Student: Here is a 64-residue minibinder against a bacterial RNA methyltransferase.

Target: MSRSPAMPTVETITALDDPRVEPYRDVRDKDLRGRDKLFMAESELVIRRLLRTPERLHSLFLSPNKYERLRGAIDEADLQAPVYLADVELMTEIAGFHIHRGVLAAGCRPQWHEVTMSAALGHLREKTSLTLLLAEGIMNVDNMGGLFRNAAAFGVDGVLLDPACCDPLYRKAIRVSAGHTLSVPWAVSDDWTRDLRTLKETWGMKLIGAESDERAVPLWDVERTGRTAIIFGAEHDGLREATMGMCDQIAMIPMQPGVPSLNVAVASAVFLYALLRDETKTRK

Starting binder: DRRDNYEKVRVIIRRKDNPEDRRDIWLYYEKNNDEGDPSEENREDSVSMVASRFDPDEYEYEVV

How does it sit?

Tutor: Its helix lies against the target's P163–Y170 stretch, its strands touch target M139, P163 and A164, and its acidic residues pair with target R28, K30, R33 and K172. All structures and binding effects here are computed, not measured.

Student: Is S46R+D55N predicted to bind better, worse or equivalently?

Tutor: Better. In the binder's helix, S46 has no steady contact, whereas the longer arginine just reaches target A164–C166. Loop residue 55 rests on target W112 either way, and binder N42 gains a hydrogen bond to target K30. Extra reach may help, though the swaps can't be separated. Both enter the baseline.

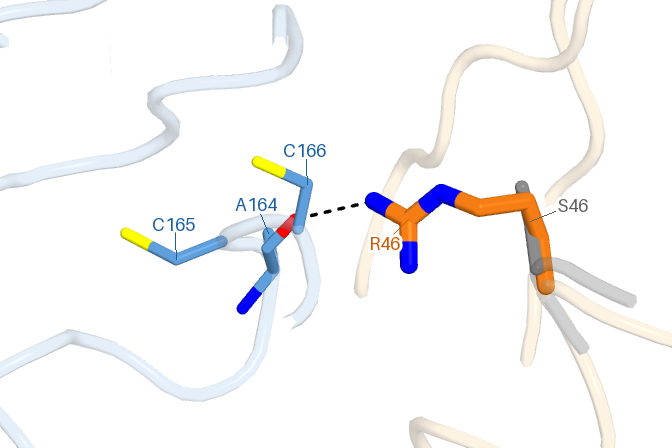
S46R beside target A164, C165 and C166, with the old side chain gray, the new orange and the target's residues blue. Here and below, any dashes link polar atoms that lie close in one sampled model; a bond that most other predictions lack is treated as absent in the text.

Student: True or false: L27M+E41D and the baseline are predicted to bind about equally.

Tutor: False; the variant is worse. On the binder's second strand, methionine keeps target A164 and adds M139. But helix residue 41 loses its salt bridge to target R28, perhaps because aspartate is too short, and binder D37 loses its bridge to target K30.

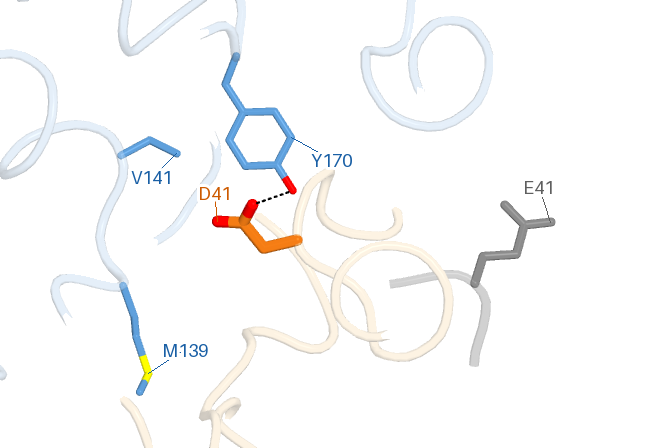
E41D with target M139, V141 and Y170, the old binder laid onto the new pose.

Student: Does E35L+E41Y retain less predicted affinity than the baseline?

Tutor: Yes, less. Binder loop position 35 has no steady contact before or after. Tyrosine cannot replace E41's salt bridge and only grazes target M139 and V141. The pose shifts and binder D37's bridges go too, suggesting that these acids anchor the binder.

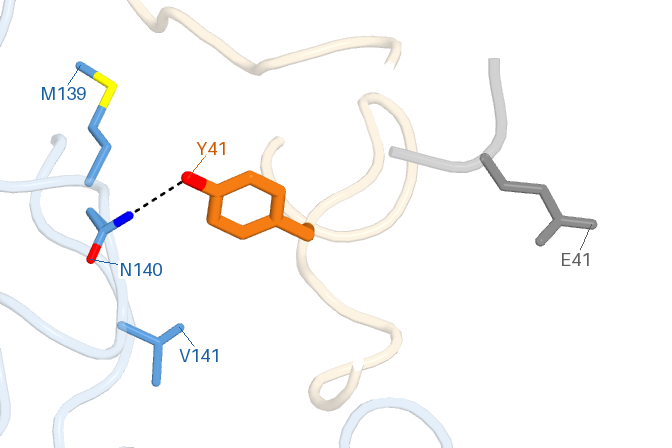
E41Y with target M139, N140 and V141, the old binder laid onto the new pose.

Student: Can Y6R+R53S be regarded as beneficial in the prediction?

Tutor: No, it is strongly detrimental. In the baseline, Y6 on the first strand lies against target M139, while helix residue R53 touches target V188 and hydrogen-bonds to nearby backbone. The variant cannot be placed reliably, so blaming those contacts is a guess.

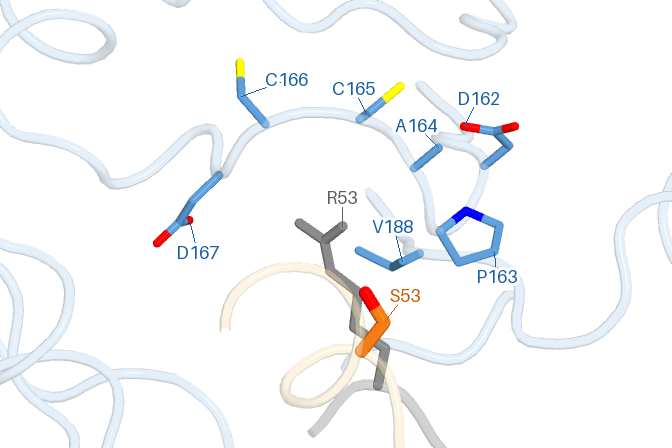
R53S with target D162–D167 and V188.

Student: How does M49Q+R53Y rate: better, worse or equivalent?

Tutor: Better, by prediction. In the helix, glutamine keeps most of methionine's packing, and its amide adds a hydrogen bond to target C165's backbone. Tyrosine gives up arginine's backbone bonds but stays on target V188, a plausible partner for a ring. Binder V50 also meets target P163. Neither swap earns sole credit, and both join the baseline.

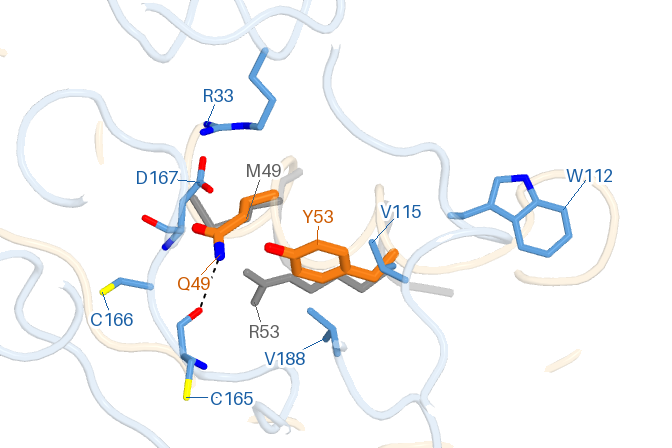
R53Y and M49Q with target R33, W112, V115, C165–D167 and V188.

Student: Suppose I claim R3P+D45F matches this baseline.

Tutor: False; it is modelled as worse. In the binder's opening loop, proline still touches target H236 but loses arginine's backbone hydrogen bond there and its salt bridge to D237. In the helix, phenylalanine packs against target K30, R33 and Y170 without aspartate's polar bonds. Packing alone seems a poor substitute.

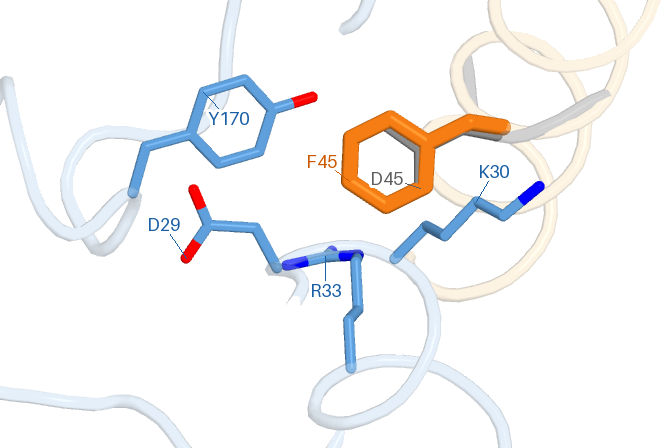
D45F with target D29, K30, R33 and Y170.

Student: Is R23K+W26M expected to retain less affinity?

Tutor: No, about the same. On the second strand, lysine loses arginine's hydrogen bond to target D190's backbone but keeps the salt bridge to D191, which may suffice. Position 26 merely brushes target A164 either way. The baseline stays.

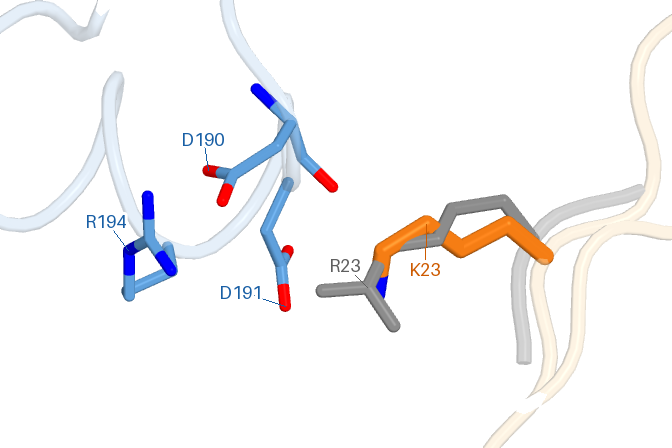
R23K with target D190, D191 and R194.

Student: Would R23E+R46Q benefit predicted binding?

Tutor: No, it does considerable harm. Both binder positions lose steady contact. Glutamate is probably repelled by target D190 and D191, and glutamine fails to keep R46's hydrogen bonds to the backbone of target A164 and C165.

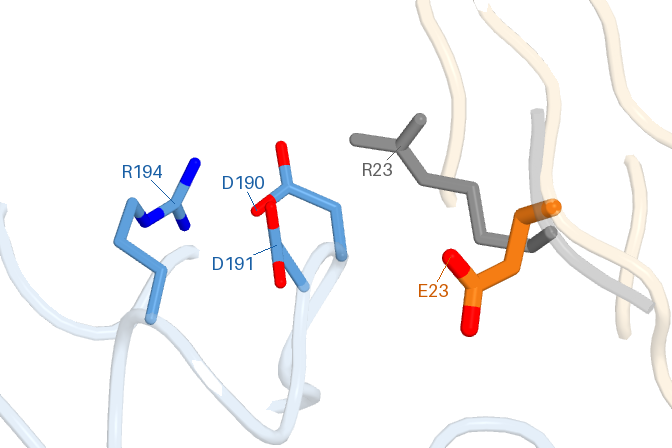
R23E with target D190, D191 and R194.

Student: What is the forecast for E35P+F54I?

Tutor: Far worse. Proline removes a charge that sits near the similarly negative target D29, and isoleucine, in the loop after the helix, touches target D190 as phenylalanine does. Those contacts explain little. Proline may distort its loop, and binder I25 and V50 lose some packing.

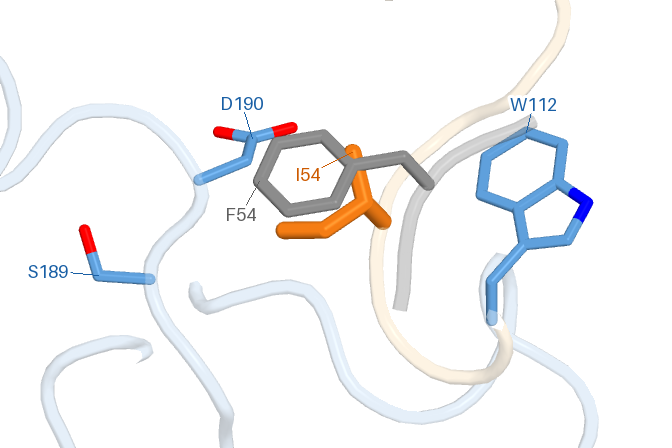
F54I with target W112, S189 and D190.

Student: Is it true that D37Y+D45Q comes out level with the baseline?

Tutor: No, predicted binding is worse. Loop residue 37 trades salt bridges with target R28 and K30 for packing on D29 and K30 and a backbone hydrogen bond. Q45 touches target L32 in place of D45's partners. This basic patch seems to prefer acids.

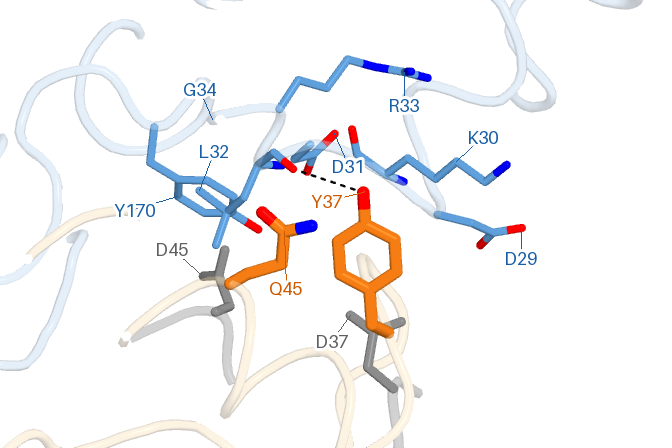
D37Y and D45Q with target D29–G34 and Y170.

Student: Does modelled affinity fall with D37H+F54L?

Tutor: Yes, steeply. Histidine keeps neither D37's bridges nor any steady contact, while leucine still meets target D190. The pose shifts, and binder R3 and Y6 lose contacts. The missing charge is a plausible cause, but losing the ring at 54 may matter too.

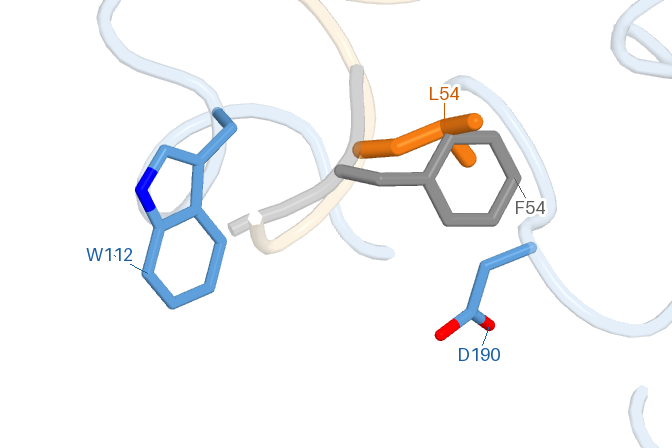
F54L with target W112 and D190.

Student: Could Y6Q+D45Q count as helpful?

Tutor: No, it is predicted to be very damaging. Q6 hydrogen-bonds to target H236, abandoning tyrosine's packing on M139 and bond to N140. Here Q45 keeps aspartate's hydrogen bonds but, being neutral, loses the salt bridge to target R33. Ring and charge may both matter.

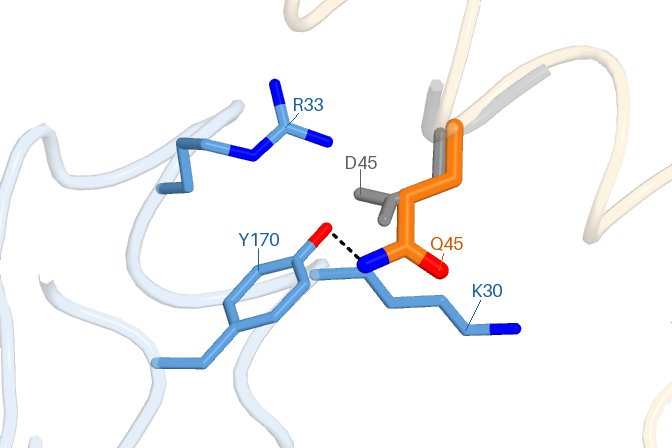
D45Q with target K30, R33 and Y170.

Student: Better, worse or equivalent for R3Y+D37N?

Tutor: Worse, in the model. Y3 lies against target M139 and E235 instead of bonding to H236 and D237. N37 is about aspartate's size yet only skims target R28 and K30, which hints that charge holds that contact.

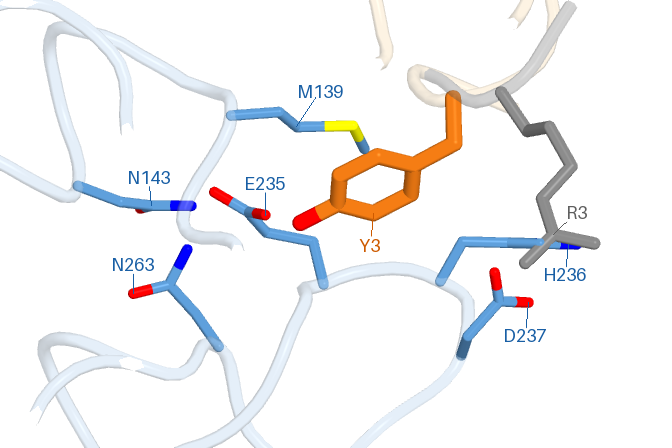
R3Y with target M139, N143, E235–D237 and N263.

Student: R2K+E35P should bind about as well as the baseline: true or false?

Tutor: False; the prediction is far worse. Binder position 2 loses a faint contact with target H236, and P35 grazes target K172. The pose shifts, costing contacts at binder R3, Y6 and D37. Both E35P variants fare badly, so loop distortion is plausible, though unproven.

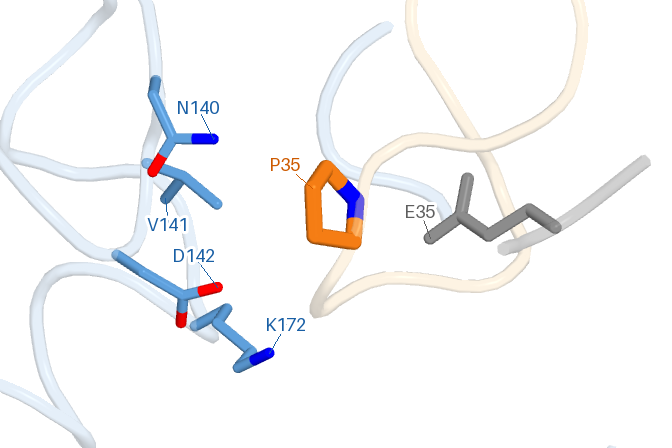
E35P with target N140, V141, D142 and K172, the old binder laid onto the new pose.

Student: Which design is best overall?

Tutor: The one carrying S46R+M49Q+R53Y+D55N. It is predicted to bind far better than the start, with a confidently modelled interface.

Its sequence: DRRDNYEKVRVIIRRKDNPEDRRDIWLYYEKNNDEGDPSEENREDRVSQVASYFNPDEYEYEVV

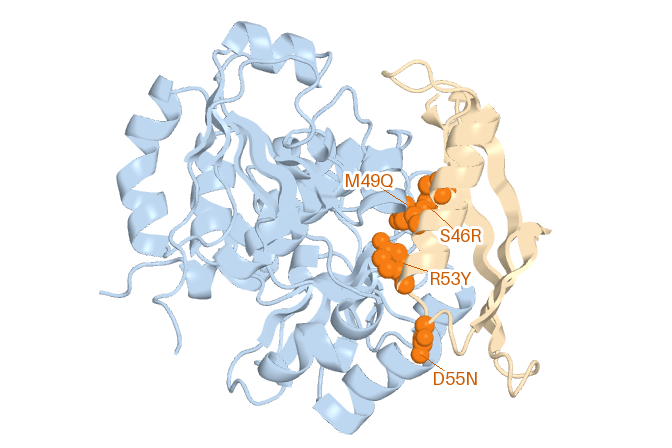
The final complex, target pale blue and binder pale orange, with side chains that differ from the start as orange spheres.

Student: So what does this target want?

Tutor: Every swap comes paired, so these are inferences. The predictions favor binder acids D37, E41 and D45 facing target R28, K30 and R33. They favor positive side chains facing the target's acids: arginine at binder 3 for D237, and arginine or lysine at 23 for D191. Along the binder's helix, R46 and Q49 supply hydrogen bonds to the target backbone around C165. Binder rings Y6, Y53 and F54 suit target M139, V188 and D190 respectively. The predictions argue against neutralizing those acids, shortening E41, putting an acid at 23 or proline at 35, and replacing the rings at 6 and 54.